# Designing a minibinder against nicotine blue oxidoreductase

A tryptophan on one of its helices marks our site on nicotine blue oxidoreductase, from Actinomycetota. Nearby lie a leucine, a proline and loops bearing acidic side chains. Our 73-residue minibinder lays two helices across this surface.

Target sequence: MSDAVVGVVLAAGAGTRYGSPKVLAHDGLWLRTAVQALTDGGCDQVIVVLGAADVTVPDGATAVHAPHWERGMSASFAAGLEAASDAAYVVVHVVDTPDVGPEVVHAVLDAAPRTGLARAVFDGRPGHPVVLARRHLEAAAASASGDSGAREFLRGRDDVIAVECAQWATGIDHDYR

Starting binder: STPEERRREFERRLREAQRSFDRHMRLFEEAMAELRANPGATREGFESDYYFREIMKESHEKILEKILREFSQ

Folding the sequences together gives this model.
Amino acid sequence: MSDAVVGVVLAAGAGTRYGSPKVLAHDGLWLRTAVQALTDGGCDQVIVVLGAADVTVPDGATAVHAPHWERGMSASFAAGLEAASDAAYVVVHVVDTPDVGPEVVHAVLDAAPRTGLARAVFDGRPGHPVVLARRHLEAAAASASGDSGAREFLRGRDDVIAVECAQWATGIDHDYR
Amino acid sequence: STPEERRREFERRLREAQRSFDRHMRLFEEAMAELRANPGATREGFESDYYFREIMKESHEKILEKILREFSQ
């Protein structure tokens, strides 16, 4: 059992709308910036969950492969949580929101101890990062299905702290093209 | 809140927004420098720089507009 804060970047997808895996987009720049946001935002380690493509991850991050990534986000999410299962807190993030920086990560992480569950919202829209305390990891991984990562686990709960982050970022997903 | 309190909060929000943007751009510049220092730096890397900068500029502009609207009353 660890008291570490572990970041998890979900980067396993094939990027079907882009025509190529998003983890490769922009020479890996967006992956690198997501890892930096997690590190500078308070994560002691960062795990990058890969699937469709193998890439060299940034220094200070560790790669894990999601063996069933083709089944959707749920498989990648579960693999990431399993890899971080010894952490006190897991910070789940993505590569598609490049304007979400360390200030957002820090704010959501700072809020998480109150109930063990926090997520970023941007003008009320739920987004990433999502922070889960260790006690929630098994149930969150078990509840994920299809292309749903944390969303299904968080749905309908009254103990998820929504942290308004619009002062630092838009949180808008950026599609290629 | 008093007019003076609102003015101090407006100025704080502007400083924080600028500080956050500058920090994020600095992290980006460091990432780009690392990529350019490695074998295989490419024209594609330059295009990635352009798109990231445009996204960040648009994001910053939206945040500043929000602050201005919130405190323009």
């Amino acid at each position: 059992m660890s008291d570490a804060v572990v970041g998890v970047v979900l980067a396993a997808g094939a990027g079907t709308r882009y025509g190529s895996p998003k983890v490769l987009a922009h020479d890996g720049l967006w992956l690198r910036t997501a890892v930096q946001a997690l590190t500078d935002g308070g994560c002691d380690q960062v795990i990058v969950v890969l699937g469709a493509a193998d890439v060299t991850v940034p220094d200070g991050a560790t790669a894990v492969h999601a063996p069933h990534w083709e089944r959707g986000m749920s498989a990648s999410f579960a693999a990431g949580l399993e890899a971080a299962s010894d952490a006190a807190y897991v910070v789940v993030h993505v590569v598609d929101t490049p304007d979400v920086g360390p200030e957002v990560v820090h704010a959501v992480l700072d809020a998480a101890p109150r109930t063990g569950l926090a997520r970023a919202v941007f003008d009320g829209r739920p987004g990433h990062p999502v922070v889960l305390a260790r006690r929630h990891l098994e149930a969150a991984a078990a509840s994920a299905s299809g292309d749903s990562g944390a969303r299904e686990f968080l749905r309908g709960r009254d103990d998820v702290i929504a942290v308004e982050c619009a002062q630092w970022a838009t949180g808008i997903d950026h599609d290629y093209r | 809140s008093t007019p003076e309190e609102r003015r101090r909060e407006f100025e704080r929000r502007l400083r924080e927004a600028q500080r956050s943007f500058d920090r994020h751009m600095r992290l980006f510049e460091e990432a780009m420098a690392e990529l350019r220092a490695n074998p295989g730096a490419t024209r594609e890397g330059f295009e990635s720089d352009y798109y990231f900068r445009e996204i960040m500029k648009e994001s910053h502009e939206k945040i500043l507009e929000k602050i201005l609207r919130e405190f323009s009353q």

All structures and effects here come from computer prediction, and none has been confirmed by experiment. Each step alters the current lead, the best design so far. Replacements are always in the binder, and the residues they touch are the target's.

## Step 1: Lys66 to Arg

Lys66, on the binder's second helix, forms a salt bridge with Asp123 and rests against Ala166. The replacement brings a large predicted gain and becomes the lead. Arginine keeps both contacts and adds a hydrogen bond to the Ala166 backbone, probably because its broad guanidinium group can serve several acceptors. The pose also shifts, so the benefit may not be purely local.

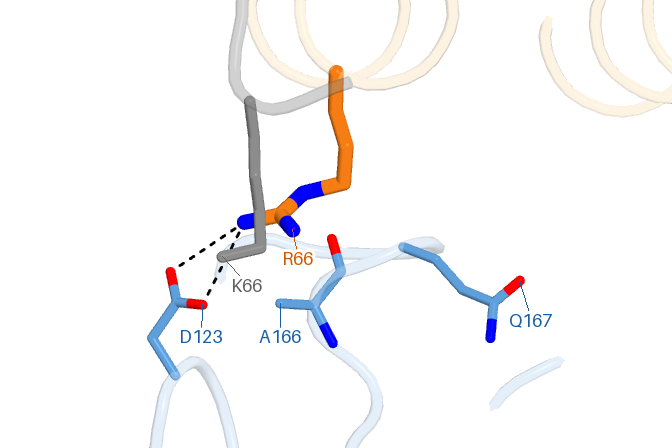
Lys66 to Arg beside Asp123, Ala166 and Gln167, with the old side chain gray, the new one orange and target residues blue. Each close-up shows one of several predicted models, with close polar atoms joined by dashes; the text follows the consensus of the predictions, so the two can differ.

## Step 2: Arg13 to Tyr, Ser48 to Leu

Arg13, on the first helix, grazes Gln167, while Ser48, on the second, brushes Leu24 and Trp30. The pair comes out far behind in the prediction, with no reliable placement of the binder. Leucine may crowd its surroundings, but either replacement could be responsible.

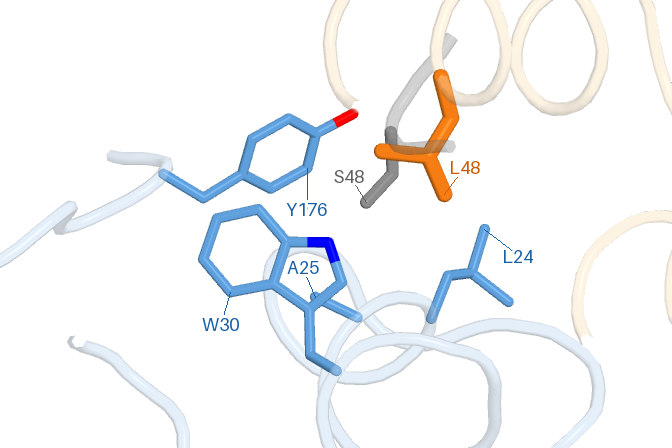
Ser48 to Leu, overlaid on the lead's pose, near Leu24, Trp30 and Tyr176.

## Step 3: Asp49 to Glu, Phe52 to Tyr

On the second helix, Asp49 touches Leu29, and Phe52 nestles among Leu29, Trp30, Thr33 and Pro98. Together the replacements are predicted to be very helpful, and both enter the lead. Glu49 still touches Leu29, while Tyr52 keeps the ring's packing and adds a hydrogen bond to Thr33. A hydroxyl plausibly suits this polar spot in a greasy patch, although the glutamate may contribute too.

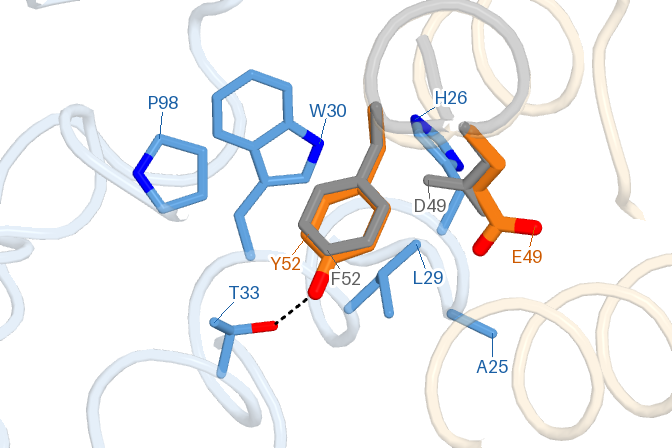
Phe52 to Tyr and Asp49 to Glu, with Leu29, Trp30, Thr33 and Pro98.

## Step 4: Arg13 to Glu, Phe28 to Met

Arg13 now lies against Gln167, and Phe28, also on the first helix, against Leu29. The result is a large predicted loss. Glu13 still reaches Gln167, but Met28 hardly meets Leu29, and the binder's His24 loses its hydrogen bond to the Pro98 backbone. Either the missing ring or the charge reversal near an acidic surface could explain it.

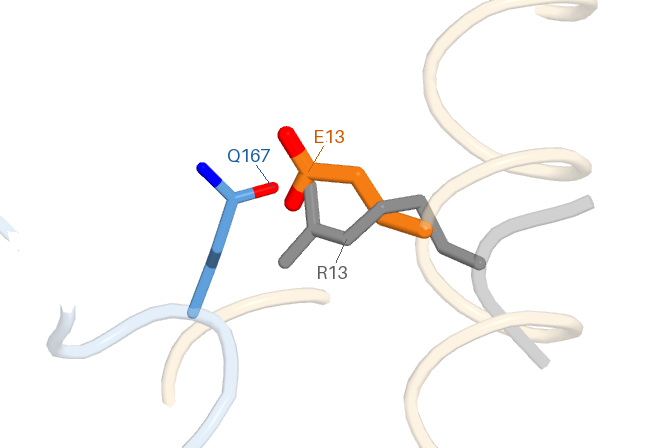
Arg13 to Glu beside Gln167.

## Step 5: Ile55 to Val, Arg66 to Lys

Ile55, on the second helix, contacts Trp30 and His174, and Arg66 holds Asp123 and Ala166. This variant comes out well behind in the prediction. The shorter valine loses Trp30, and lysine gives up the bond to the Ala166 backbone. Since this undoes step 1, the lysine is a likely contributor.

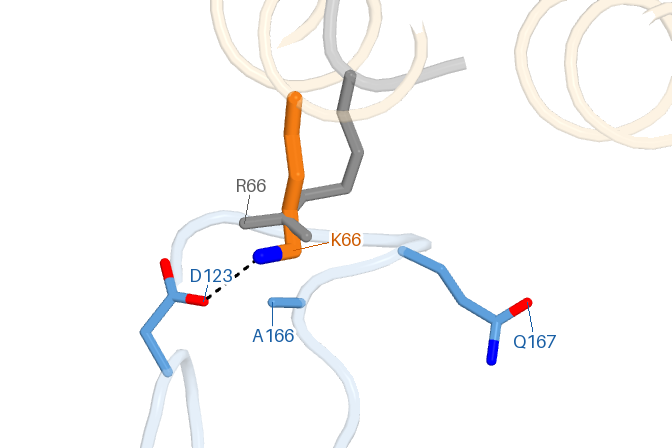
Arg66 to Lys with Asp123, Ala166 and Gln167.

## Step 6: Ile55 to Leu

Here Ile55, against Trp30 and His174, changes alone. The replacement is predicted to be very harmful. Leucine touches the same residues, yet the binder's His24 loses its bond to Pro98. The local contacts do not explain the result, though moving the side chain's branch point may alter how the helix sits.

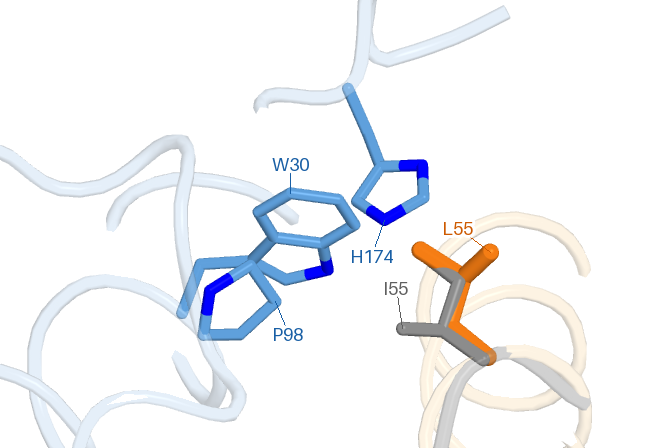
Ile55 to Leu among Trp30, Pro98 and His174.

## Step 7: Arg23 to Leu, Ser48 to His

Arg23, on the first helix, bridges to Glu103 and lies along Gln36 and Pro102, while Ser48 touches His26. A large predicted loss follows, and the model cannot dock the binder with confidence. Leucine cannot form the salt bridge and histidine may be too bulky, but we cannot separate these effects.

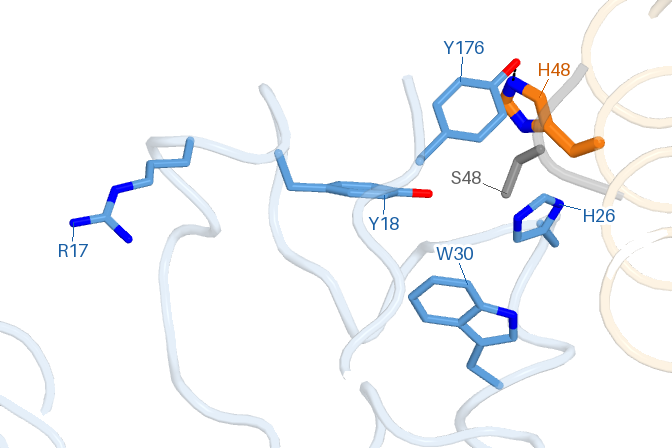
Ser48 to His near His26, Trp30 and Tyr176.

## Step 8: Ser48 to Asp

Ser48, resting on His26, is now the only residue replaced. The change is predicted to be harmless but no improvement, so the lead keeps serine. Aspartate only skims Trp30, which suggests that a small polar residue is enough here.

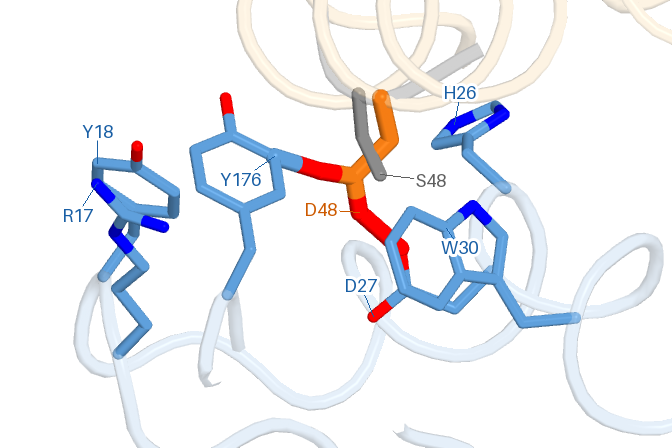
Ser48 to Asp near His26, Asp27 and Trp30.

## Step 9: Asn38 to Leu, Lys62 to Arg

Asn38 sits in a binder loop without a lasting target contact, and Lys62, on the second helix, leans on Thr170. The pair is predicted to be strongly harmful, leaving the binding position uncertain. The contacts offer no explanation, although losing asparagine could disturb the loop.

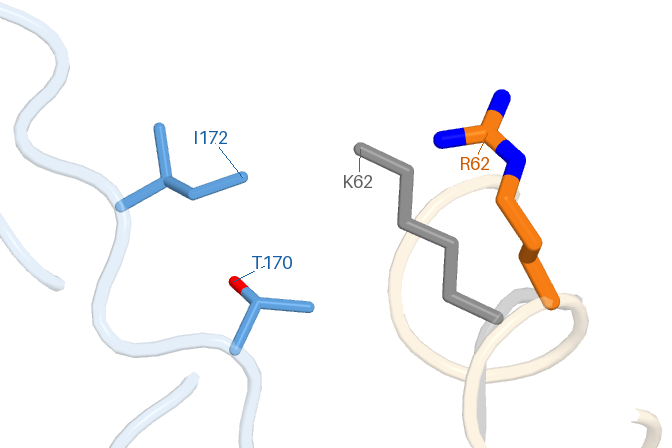
Lys62 to Arg, overlaid on the lead's pose, near Thr170 and Ile172.

## Step 10: Glu16 to Ser, Glu49 to Pro

Glu16, on the first helix, lies against Trp168 and hydrogen bonds to it, despite the like charge of neighboring Glu103. Glu49 touches Leu29. The variant comes out behind in the prediction. Serine scarcely reaches Trp168, and proline, though still on Leu29, may strain its helix. Either could outweigh any relief of charge repulsion.

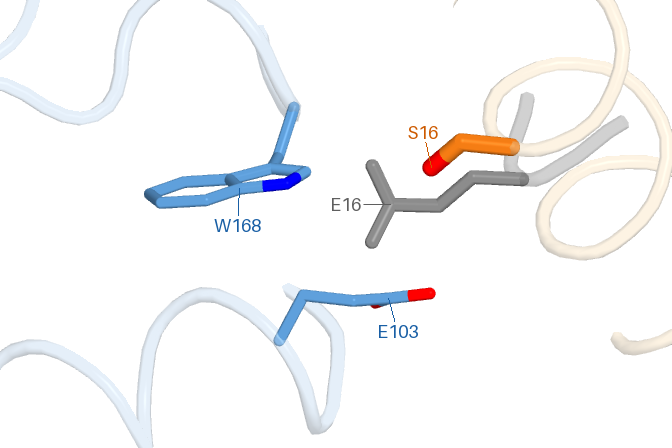
Glu16 to Ser beside Glu103 and Trp168.

## Step 11: Arg13 to Leu, Ser48 to Pro

Arg13 contacts Gln167 and Ser48 contacts His26. Replacing both gives a predicted loss. Leu13 keeps its partner, but Pro48 has no stable one. The pose shifts, breaking the salt bridge from the binder's Glu34 to the target's Arg32 and the bond from binder His24 to Pro98. Proline's rigid backbone is one possible cause.

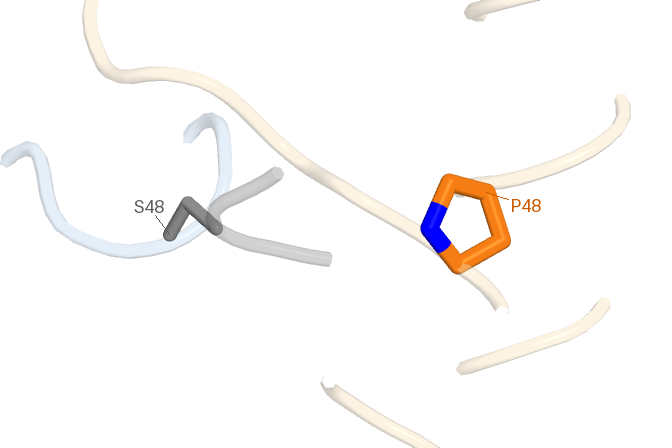
Ser48 to Pro, with the old binder overlaid on the new pose.

## Step 12: Glu49 to Asn, Met56 to Ile

Glu49 rests on Leu29, and Met56, further along the second helix, on Pro98 and Asp99. This pair comes out ahead in the prediction and becomes the lead. Both new residues keep the same partners, and the binder's Ile55 now reaches Pro98 as well. A stiffer hydrophobic side chain at 56 may tighten the packing, or removing a negative charge at 49 may help.

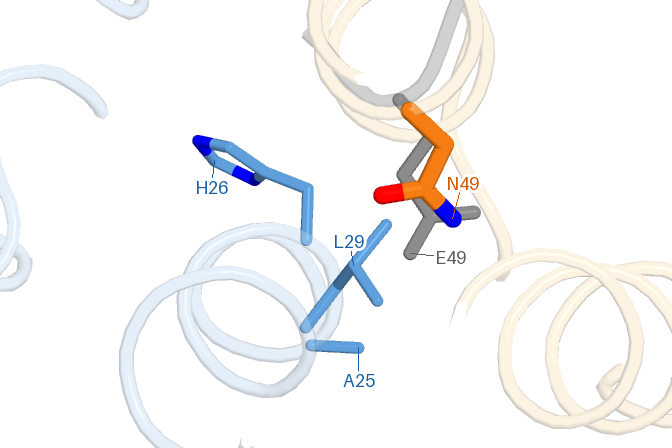
Glu49 to Asn near Ala25, His26 and Leu29.

## Step 13: Leu35 to Ile, Ser59 to Thr

Leu35, on the first helix, has no persistent target contact, while Ser59, on the second, hydrogen bonds to Asp99. The prediction is essentially unchanged, and the lead stays. Ile35 also makes no steady contact, and threonine preserves the bond, so a hydroxyl seems to be what Asp99 needs.

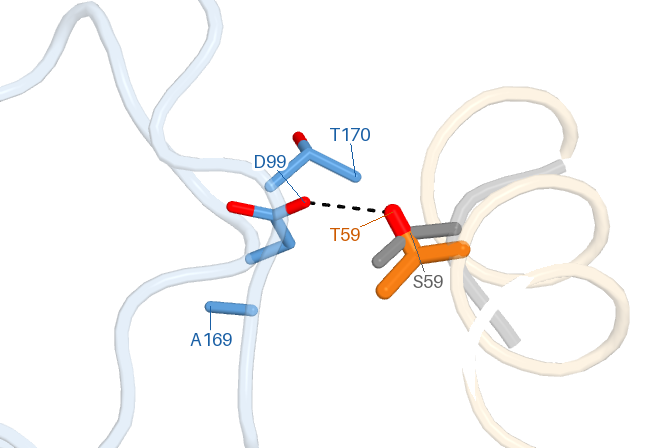
Ser59 to Thr with Asp99, Ala169 and Thr170.

## Step 14: Glu16 to Gly, Glu34 to Trp

Glu16 bonds to Trp168, and Glu34, on the same helix, pairs with Arg32. The predicted loss is large, and no dependable complex emerges. Neither new residue can make the old polar link, and glycine tends to weaken helices, so there are several plausible causes.

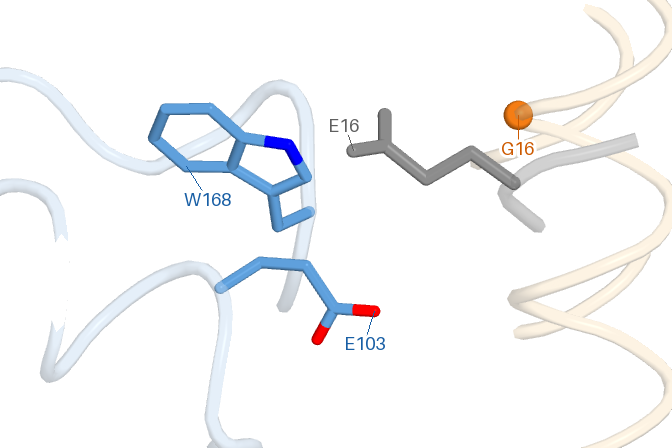
Glu16 to Gly, overlaid on the lead's pose, near Glu103 and Trp168.

## Step 15: Glu16 to Asp, Tyr52 to Ala

Glu16 reaches Trp168, while Tyr52 fills the patch around Trp30 and bonds to Thr33. The variant falls far behind in the prediction. Aspartate only grazes Trp168, and alanine touches His26 and Trp30 but loses Leu29, Thr33 and Pro98. Emptying that patch probably hurts, though the shorter acid may share the blame.

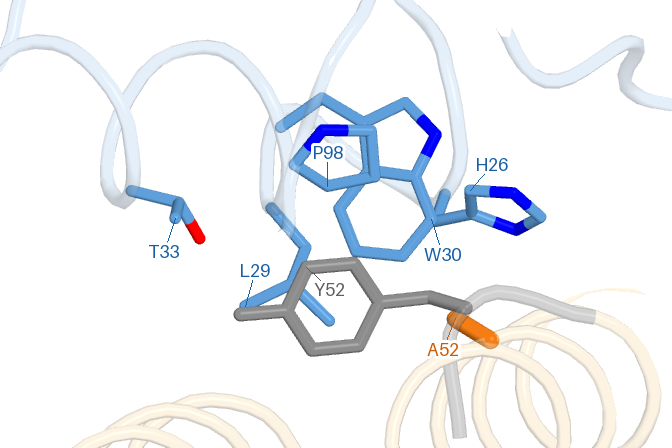
Tyr52 to Ala among Leu29, Trp30, Thr33 and Pro98.

## Step 16: Gly45 to Leu, Ile56 to Lys

On the second helix, Gly45 lightly touches His26, and Ile56 covers Pro98 and Asp99. The replacements are predicted to be very harmful, and the binder finds no convincing position. Leucine may lack room, or lysine's charge may sit poorly against Pro98, even with Asp99 nearby.

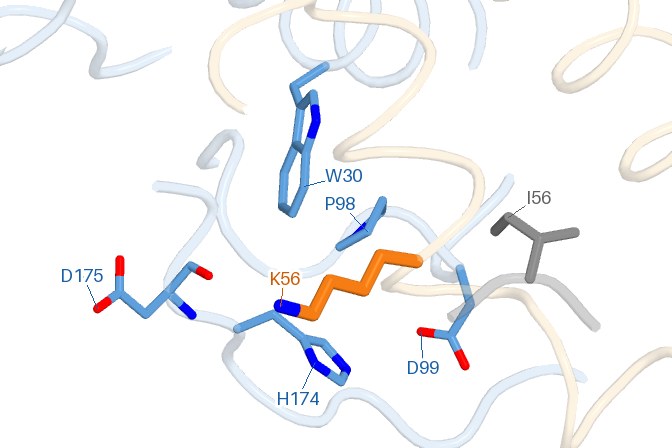
Ile56 to Lys, overlaid on the lead's pose, near Trp30, Pro98 and Asp99.

## Step 17: Ala31 to Trp

Ala31, on the first helix, sits against Leu29. This single replacement produces a large predicted loss. Tryptophan reaches Arg32 and Thr33 as well as Leu29, but the binder's Arg23 loses Gln36 and its Glu16 parts from Glu103. The big ring likely displaces the helix, so touching more of the target need not mean a better fit.

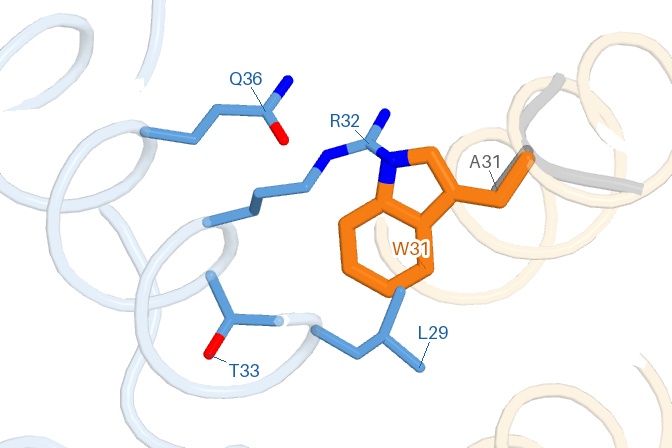
Ala31 to Trp, with the old binder overlaid on the new pose, near Leu29, Arg32 and Thr33.

## Step 18: Arg23 to Gln, Ile55 to Val

Arg23 contacts Gln36, Pro102 and Glu103, and Ile55 contacts Trp30, Pro98 and His174. The pair is predicted to be harmless, without any gain, and the lead stands. Glutamine loses the salt bridge and valine loses Trp30, so both contacts appear dispensable in this design. That also points toward Lys66 as the problem in step 5, although the lead has changed since then.

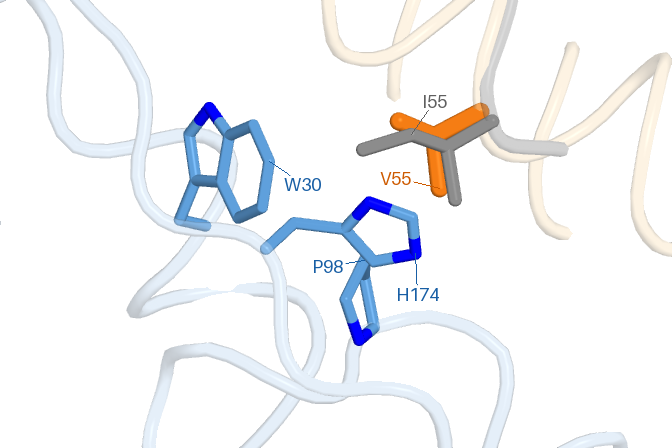
Ile55 to Val among Trp30, Pro98 and His174.

## What this target wants

The best design is the one from step 12, which comes out far ahead of the start in the prediction and has a confidently modelled interface. It carries Asp49 to Asn, Phe52 to Tyr, Met56 to Ile and Lys66 to Arg.

Final binder: STPEERRREFERRLREAQRSFDRHMRLFEEAMAELRANPGATREGFESNYYYREIIKESHEKILERILREFSQ

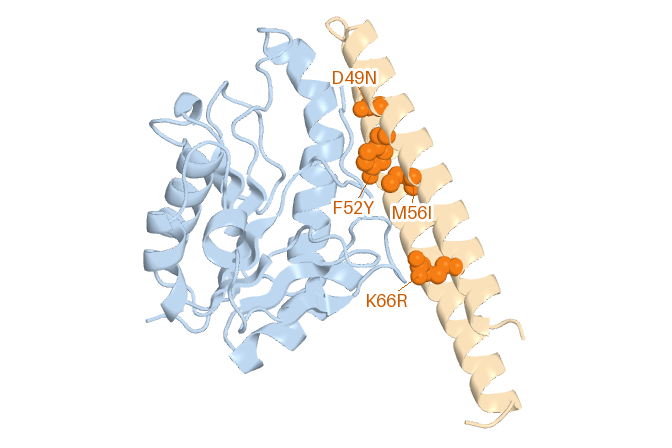
The final complex, with the target pale blue, the binder pale orange and side chains that differ from the start as orange spheres.

The predictions favor a hydrophobic center on the binder's second helix. Tyr52 fills the target's Leu29, Trp30 and Pro98 patch and bonds to Thr33. Position 55 takes isoleucine or perhaps valine, but not leucine. Isoleucine at 56 and asparagine at 49 are favored as a pair.

Around that center, the predictions favor polar side chains of suitable reach. The clearest case is arginine at 66 facing the target's Asp123, although its bond to Ala166 is absent from the final model. Serine or threonine at 59 serves Asp99, and serine or aspartate suits 48. On the binder's first helix, Glu16 reaches Trp168, His24 bonds to the Pro98 backbone and Glu34 pairs with Arg32, while the salt bridge from Arg23 seems optional.

The predictions argue against a bulky ring at binder position 31. More tentatively, since these replacements came in pairs, they disfavor shortening 16 or 52, larger side chains at 45 or 48, lysine at 56 and proline at 48 or 49.